# Shaping a minibinder against a Treponema flavin reductase domain protein

The target was an FMN-binding flavin reductase domain protein from Treponema.

Target sequence: MAFTENFTEVALEKAYELLSGAKTIMVCTKGAKDGQYNVTPYGWFTTYDYEPVSKMLFVSDPSHQAAANVLRTKEFAVCVPKDEDDPLIAQAGSVSSPDADKFALFSIKGERATKIDAKVIPGMSRAIIEFKLARVVEEGSVKIFMGEAVAAWKKA

Starting binder sequence: GREPPIEEMFQGMAENFRRVFKEIDNPEEKKKALAIFKVMKKEIKKDIRPEYRELFREIMEEVFKQ

Backbone model:
Amino acid sequence: MAFTENFTEVALEKAYELLSGAKTIMVCTKGAKDGQYNVTPYGWFTTYDYEPVSKMLFVSDPSHQAAANVLRTKEFAVCVPKDEDDPLIAQAGSVSSPDADKFALFSIKGERATKIDAKVIPGMSRAIIEFKLARVVEEGSVKIFMGEAVAAWKKA
Amino acid sequence: GREPPIEEMFQGMAENFRRVFKEIDNPEEKKKALAIFKVMKKEIKKDIRPEYRELFREIMEEVFKQ
């Protein structure tokens, strides 16, 4: 049964409101191996448009597993923490492991996203948004991933 | 829906950029962040509707006034 029983669906052009006030997001991606899923916290992100759907970007070191995953799959989910001090944020960010399943590694209770292939963390989230990658931009030692919303959920 | 939310979004974006820059103490890392911010502005500008580009430019110029 999907996490959506405890969430209300949000219109895609309104999904940007769910990111308001967030200092950290948890980017959830499918890893390279069957059953491998990743979650990585990011602090440098912003929304930048809302029509026809909400658009956002985040900035990543290219060495993060998440960066490779998004380039390969062209999709990612975002969990917006209900508590900016949730210990899972630091825990997920404490390991750089290009081929690990962080859900298994840290015994994270993950659930399947609704439109994309990712695991999300409803228990720590006030909102969950699923994105399709629209564009990647490189600058110096980082990649900028620009995404468009395909599903959006607000904690009921 | 509230209208028009685009100015509020650009103001929020500017505040997020200021917050990121404030959190960087190292001058060399600040330079790198500035270069990244300039590319971000250029790429965002391509995606927003043409009628909002001047407003975007005006608000983003305020990020670096201090």
């Amino acid at each position: 049964m999907a996490f959506t029983e405890n969430f209300t669906e949000v219109a895609l052009e309104k999904a940007y409101e769910l990111l308001s006030g967030a200092k950290t997001i948890m980017v959830c991606t499918k890893g390279a191996k069957d059953g491998q899923y990743n979650v990585t916290p990011y602090g440098w992100f912003t929304t930048y448009d809302y029509e026809p759907v909400s658009k956002m970007l985040f900035v990543s070191d290219p060495s993060h597993q998440a960066a490779a995953n998004v380039l390969r799959t062209k999709e990612f989910a975002v969990c917006v923490p209900k508590d900016e001090d949730d210990p899972l944020i630091a825990q997920a960010g404490s390991v750089s492991s290009p081929d690990a399943d962080k859900f298994a590694l840290f015994s994270i209770k993950g659930e399947r996203a609704t439109k994309i292939d990712a695991k999300v963390i409803p228990g720590m989230s006030r909102a969950i948004i699923e994105f399709k990658l629209a564009r990647v931009v490189e600058e110096g030692s980082v990649k900028i991933f620009m995404g468009e919303a395909v599903a959006a959920w607000k904690k009921a | 829906g509230r209208e028009p939310p685009i100015e509020e979004m650009f103001q929020g974006m500017a505040e997020n950029f200021r917050r990121v820059f404030k959190e960087i103490d190292n001058p060399e890392e600040k330079k790198k962040a500035l270069a990244i911010f300039k590319v971000m502005k250029k790429e965002i500008k391509k995606d927003i509707r043409p009628e909002y580009r001047e407003l975007f430019r005006e608000i983003m110029e305020e990020v670096f006034k201090q």

Every structure and binding effect described here was predicted by computation, not measured.

## The surface around target W44

Step 1 changed M to F at position 40, where the binder's second helix rested on target W44, L57, V59 and I144. The mutation produced weaker predicted binding and was dropped. F40 reached the same residues, but binder D47 lost its hydrogen bond to target Y48. The rigid ring may have shifted the helix where flexible methionine could adapt.

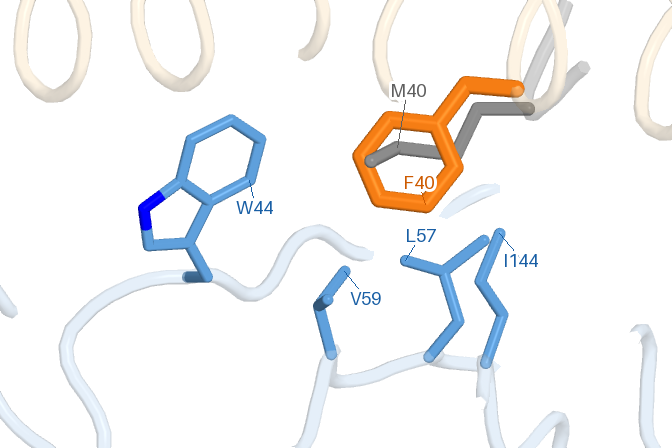
M to F at position 40, with the old side chain gray, the new one orange, and target W44, L57, V59 and I144 blue. These views use one predicted model apiece and draw its polar contacts as dashes; only those that persist from model to model count as bonds in the text.

Step 2 changed I to V at position 36, which touched target W44, E139 and V142. With valine in place, modelled binding was about the same as for the starting design, which remained the current lead. V36 kept those partners and added target I144, so the smaller branched side chain apparently sufficed.

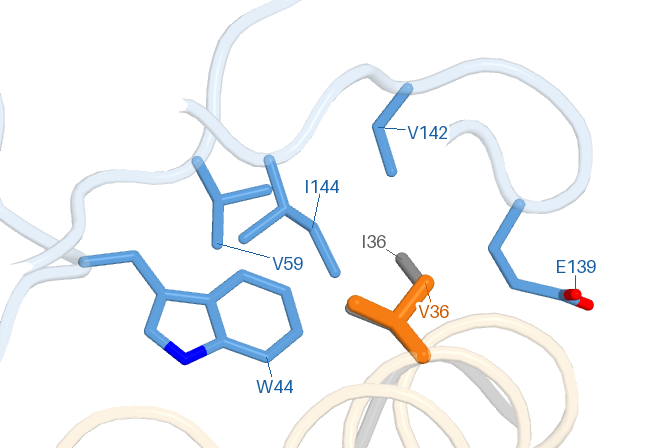
I to V at position 36, with target W44, V59, E139, V142 and I144.

Step 3 combined A to R at position 33, A to S at position 35 and E to P at position 43. Binder A33 lay against target W44, A35 grazed target E139, and E43 formed a salt bridge with target R135 while touching V137 and M146. When these mutations were introduced, predicted binding was greatly weakened, and they were discarded. No reliable bound arrangement emerged. Proline can disrupt a helix and arginine might crowd target W44, but neither was tested alone.

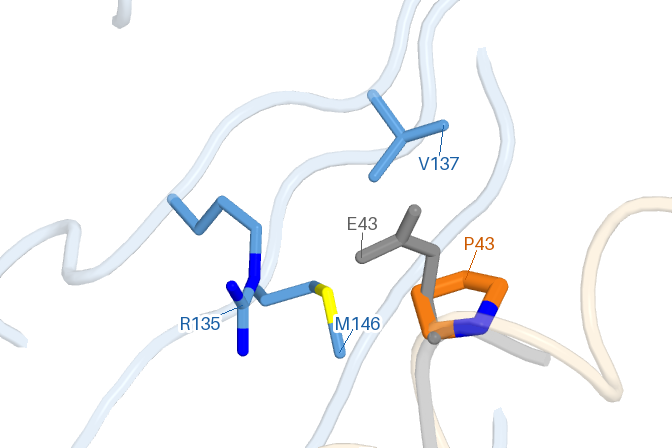
E to P at position 43, with target R135, V137 and M146.

Step 4 changed V to I at position 20, where the first helix met target W44. This produced tighter computed binding, and the variant became the current lead. I20 still contacted only that tryptophan, while binder M40 lost touch with target W44 and V59. The extra carbon probably covered the indole ring better.

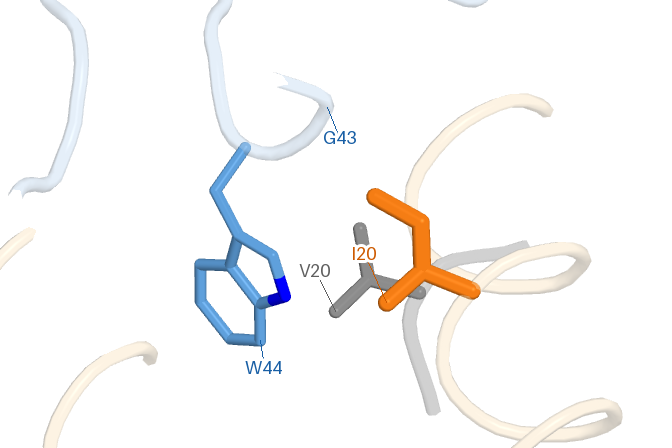
V to I at position 20, with target G43 and W44.

## The strands and loops around target Y48, R135 and E139

Step 5 combined M to K at position 9, M to T at position 13 and E to L at position 43. In the first helix, M9 lay against target Y16 and T47 through Y50, and M13 against target T46 and Y48; binder E43 paired with target R135. With these in place, expected binding was far weaker than for the current lead, and none was kept. The binder could not be placed with confidence. Lost hydrophobic packing and a lost charge pair were both plausible causes.

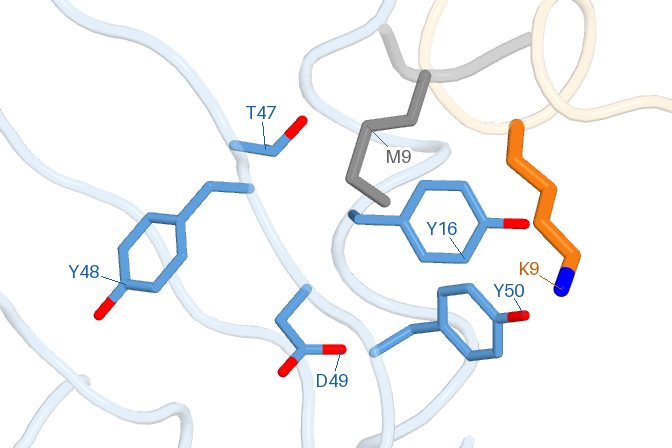
M to K at position 9, laid onto the earlier design's pose, with target Y16, T47, Y48, D49 and Y50.

Step 6 changed A to Q at position 35, which only brushed target E139. When glutamine was introduced, predicted binding was essentially unchanged, so alanine stayed. Q35 hydrogen-bonded to that glutamate, but such a bond at an interface edge may do little more than replace one to water.

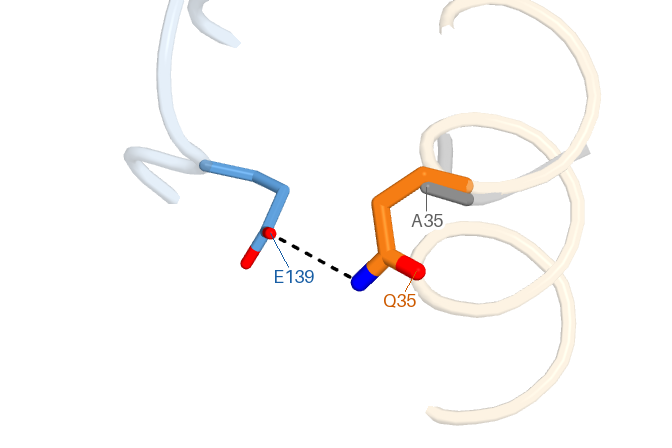
A to Q at position 35, with target E139.

Step 7 combined I to M at position 6, E to Q at position 43 and I to F at position 48. Binder I6 touched target Y50, E43 paired with target R135, and loop residue I48 skimmed target Y48 and D49. The set produced much weaker modelled binding and was dropped. M6 and F48 kept their predecessors' contacts. Q43 touched target Y48 and hydrogen-bonded to R135 without a salt bridge. The missing charge was a likely contributor, though not isolated here.

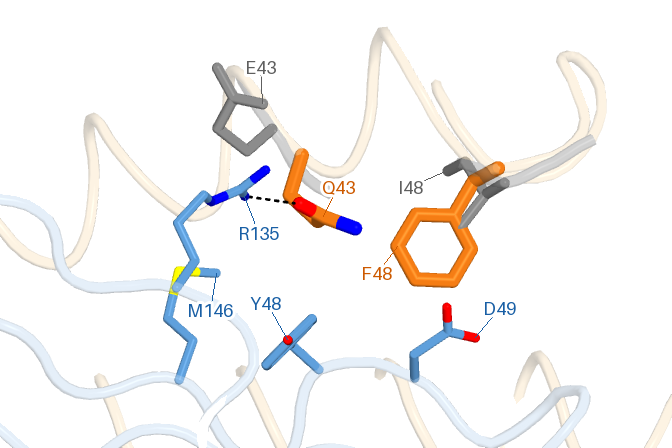
E to Q at position 43 and I to F at position 48, with the old binder laid onto the new pose beside target Y48, D49, R135 and M146.

Step 8 changed I to F at position 44, which sat against target Y48 and L57. With phenylalanine in place, computed binding was far weaker, and isoleucine stayed. F44 kept both partners and reached target M146, but binder E43 lost that residue, M13 lost target T46, and F17 lost target W44. The ring seemed too bulky to let both helices sit as before.

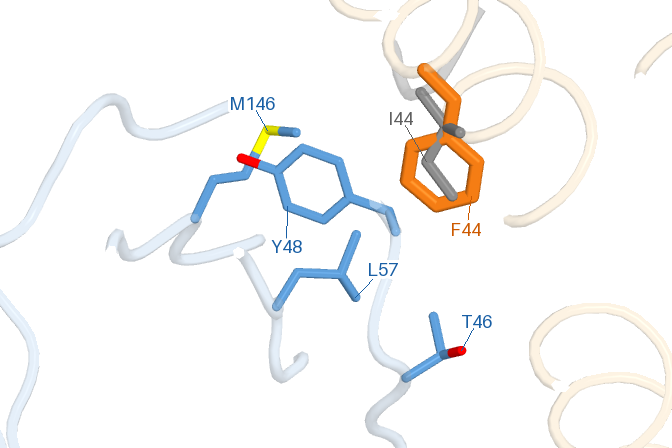
I to F at position 44, with target T46, Y48, L57 and M146.

## The middle of the first helix and its neighbours

Step 9 changed N to K at position 16, which hydrogen-bonded to the backbone of target F45. When lysine was introduced, predicted binding improved, and it joined the current lead. K16 kept that bond, packed against target F45 and also bonded to the backbone of target G43. Elsewhere, binder I6 gained a backbone hydrogen bond to target Y50, and binder R49 a salt bridge with target D49. Lysine's length probably let it pack while offering its amine to backbone carbonyls.

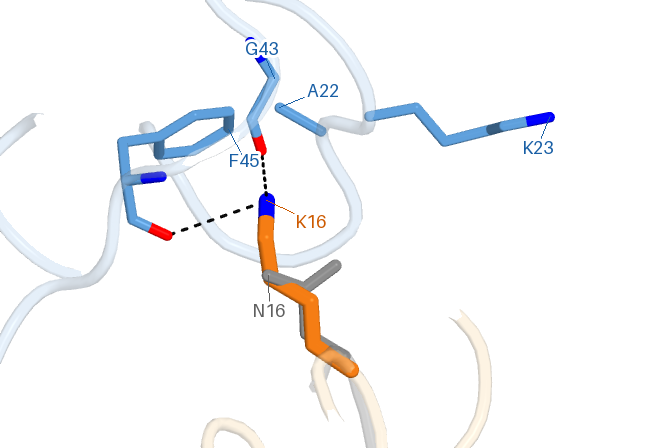
N to K at position 16, with target A22, K23, G43 and F45.

Step 10 changed G to D at position 12, which had no consistent target contact. The result was essentially unaltered modelled binding, and glycine stayed. D12 just grazed target S20, apparently too peripheral to matter.

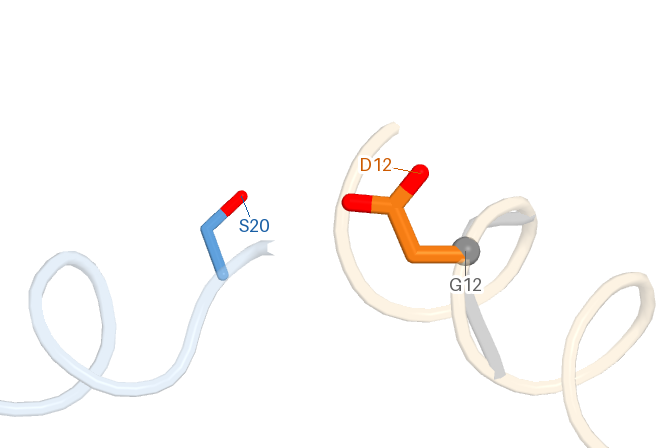
G to D at position 12, with target S20.

Step 11 combined F to E at position 17, E to D at position 43 and R to K at position 49. Binder F17 covered target W44 and T46, E43 paired with target R135, and R49 paired with target D49 while touching E51. With these in place, expected binding was far weaker, and the current lead stood. E17 made no lasting target contact, whereas D43 kept its salt bridge and K49 paired with target E51. Losing the aromatic packing was a plausible cause, but the three effects could not be separated.

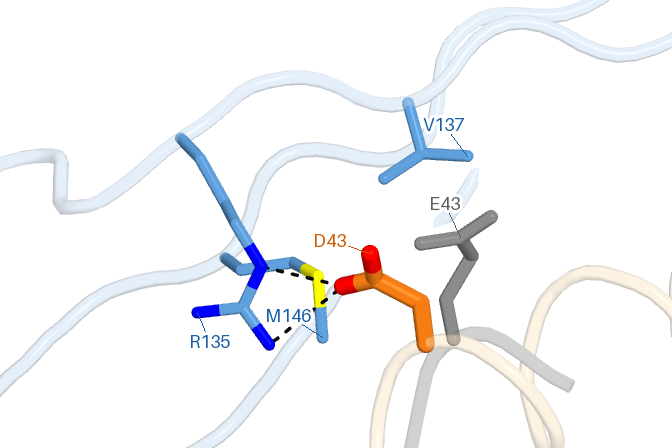
E to D at position 43, with target R135, V137 and M146.

Step 12 changed I to T at position 20, beside target W44. When threonine was introduced, computed binding was weakened, so isoleucine remained. T20 still touched the ring. Together with the earlier valine, this suggested that the site favored a larger, wholly nonpolar side chain.

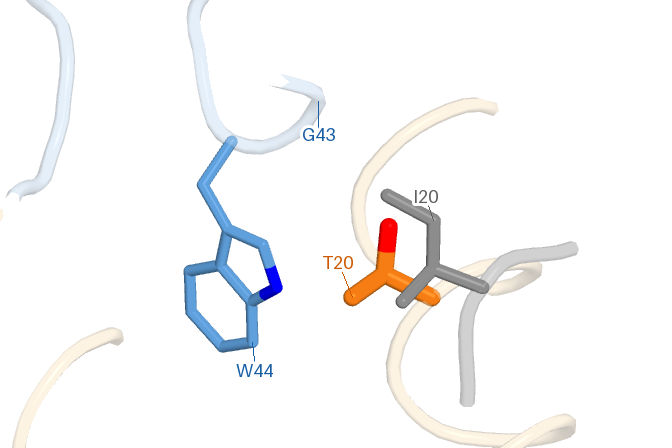
I to T at position 20, with target G43 and W44.

Step 13 combined M to E at position 13, K to I at position 16 and M to H at position 40. Binder M13 touched target T46 and Y48, K16 bonded to the target backbone at G43 and F45, and M40 touched target L57. The trio produced far weaker predicted binding and was discarded. No dependable complex was obtained. Polar groups at two hydrophobic sites and removal of the lysine amine could each have contributed.

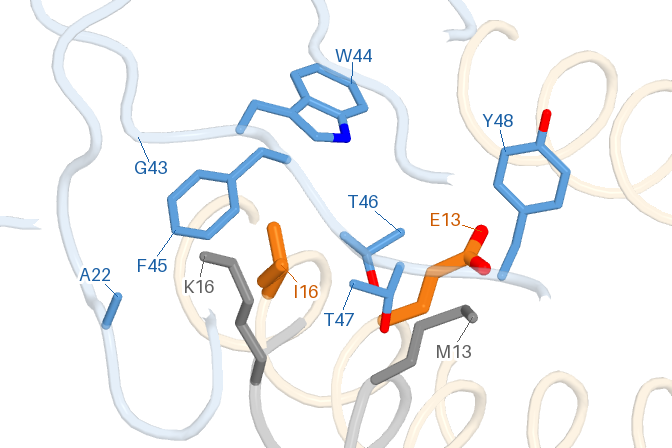
K to I at position 16 and M to E at position 13, with target A22 and G43 through Y48.

## The flanks at target R135 and Y50

Step 14 changed E to L at position 43 alone, replacing the partner of target R135. With leucine in place, modelled binding was far weaker, and glutamate stayed. L43 packed against target V137, I144 and M146, but the salt bridge and backbone hydrogen bond to R135 were gone. Hydrophobic contact apparently could not replace them, consistent with the earlier glutamine variant.

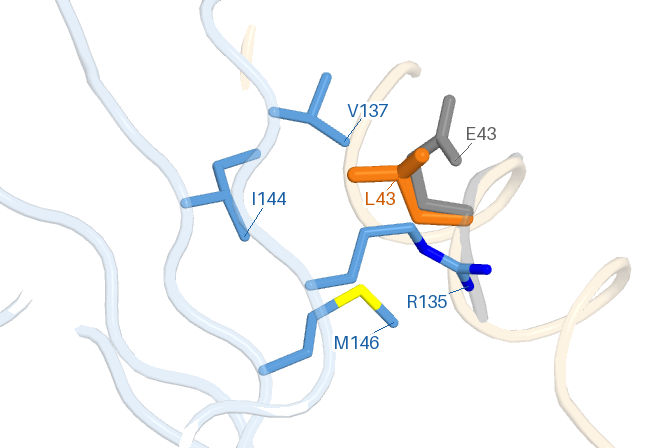
E to L at position 43, with target R135, V137, I144 and M146.

Step 15 changed P to I at position 5, where the start of the first helix touched target Y50. Introducing isoleucine left predicted binding essentially unchanged, and proline stayed. I5 added target Y16 while binder I6 lost its backbone bond to target Y50, perhaps an even trade.

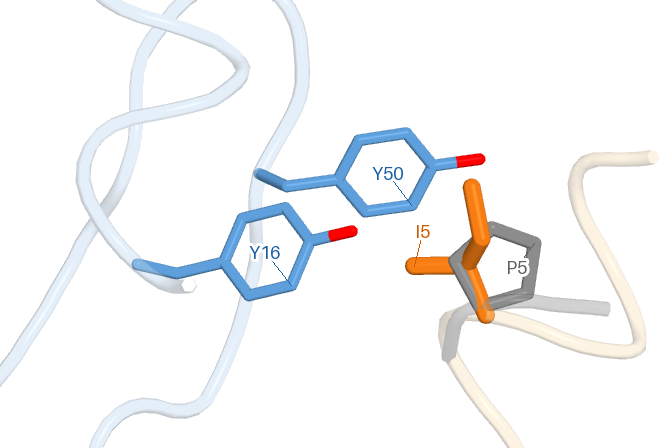
P to I at position 5, with target Y16 and Y50.

Step 16 changed D to E at position 47, which hydrogen-bonded to target Y48 and formed a salt bridge with target R135. This produced about the same computed binding and was not kept. E47 lost the hydrogen bond but still touched the tyrosine and paired with the arginine, suggesting that charge mattered more than length.

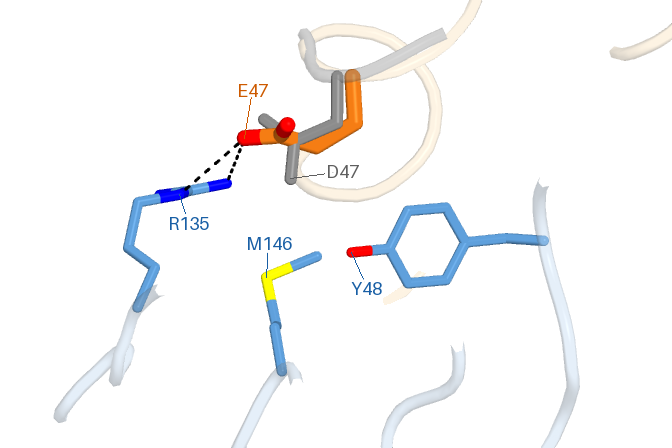
D to E at position 47, with target Y48, R135 and M146.

Step 17 combined I to M at position 6, M to I at position 9 and V to T at position 39. Binder I6 touched target D49 and Y50, M9 met target Y16 and T47 through Y50, and V39 rested on target E139. With these in place, expected binding was stronger, and all three were kept. M6 and I9 preserved the packing partners, though the backbone bond to target Y50 disappeared, and T39 added a hydrogen bond to target E139. That bond or a better fit near target Y50 may have helped, but no mutation could be credited alone.

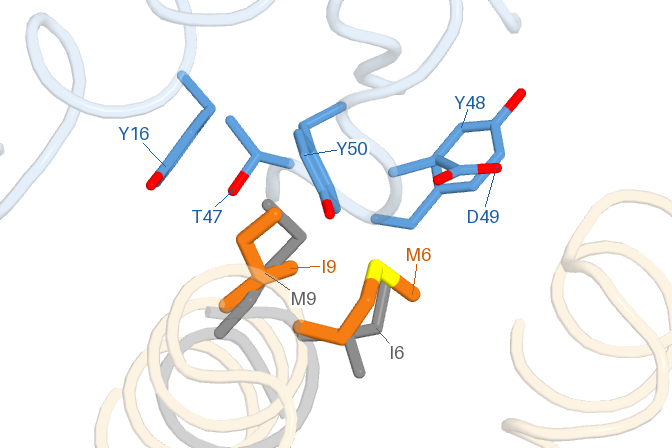
M to I at position 9 and I to M at position 6, with target Y16, T47, Y48, D49 and Y50.

## The whole interface

The best design came from step 17 and carried M6, I9, K16, I20 and T39. Its interface was modelled with confidence, and its predicted binding was far better than at the start.

Final binder sequence: GREPPMEEIFQGMAEKFRRIFKEIDNPEEKKKALAIFKTMKKEIKKDIRPEYRELFREIMEEVFKQ

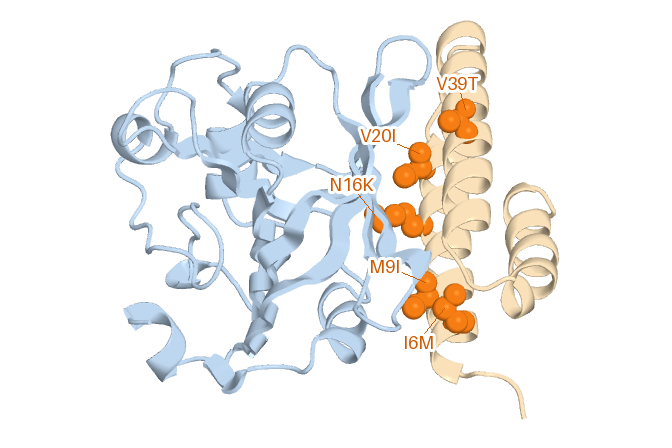
The final complex, with the target pale blue, the binder pale orange and side chains that differ from the start as orange spheres.

The predictions favored two helices laying nonpolar side chains across the target's strands and adjoining loops. Binder M6, I9 and M13 covered the region around target Y48 and Y50; binder F17, I20, A33 and I36 surrounded target W44; and binder M40 and I44 met target L57. They also favored lysine at position 16, reaching the target backbone, and glutamate at position 43, facing target R135, while either acid served at position 47. They disfavored phenylalanine at positions 40 and 44, threonine at position 20, and loss of the negative charge at position 43.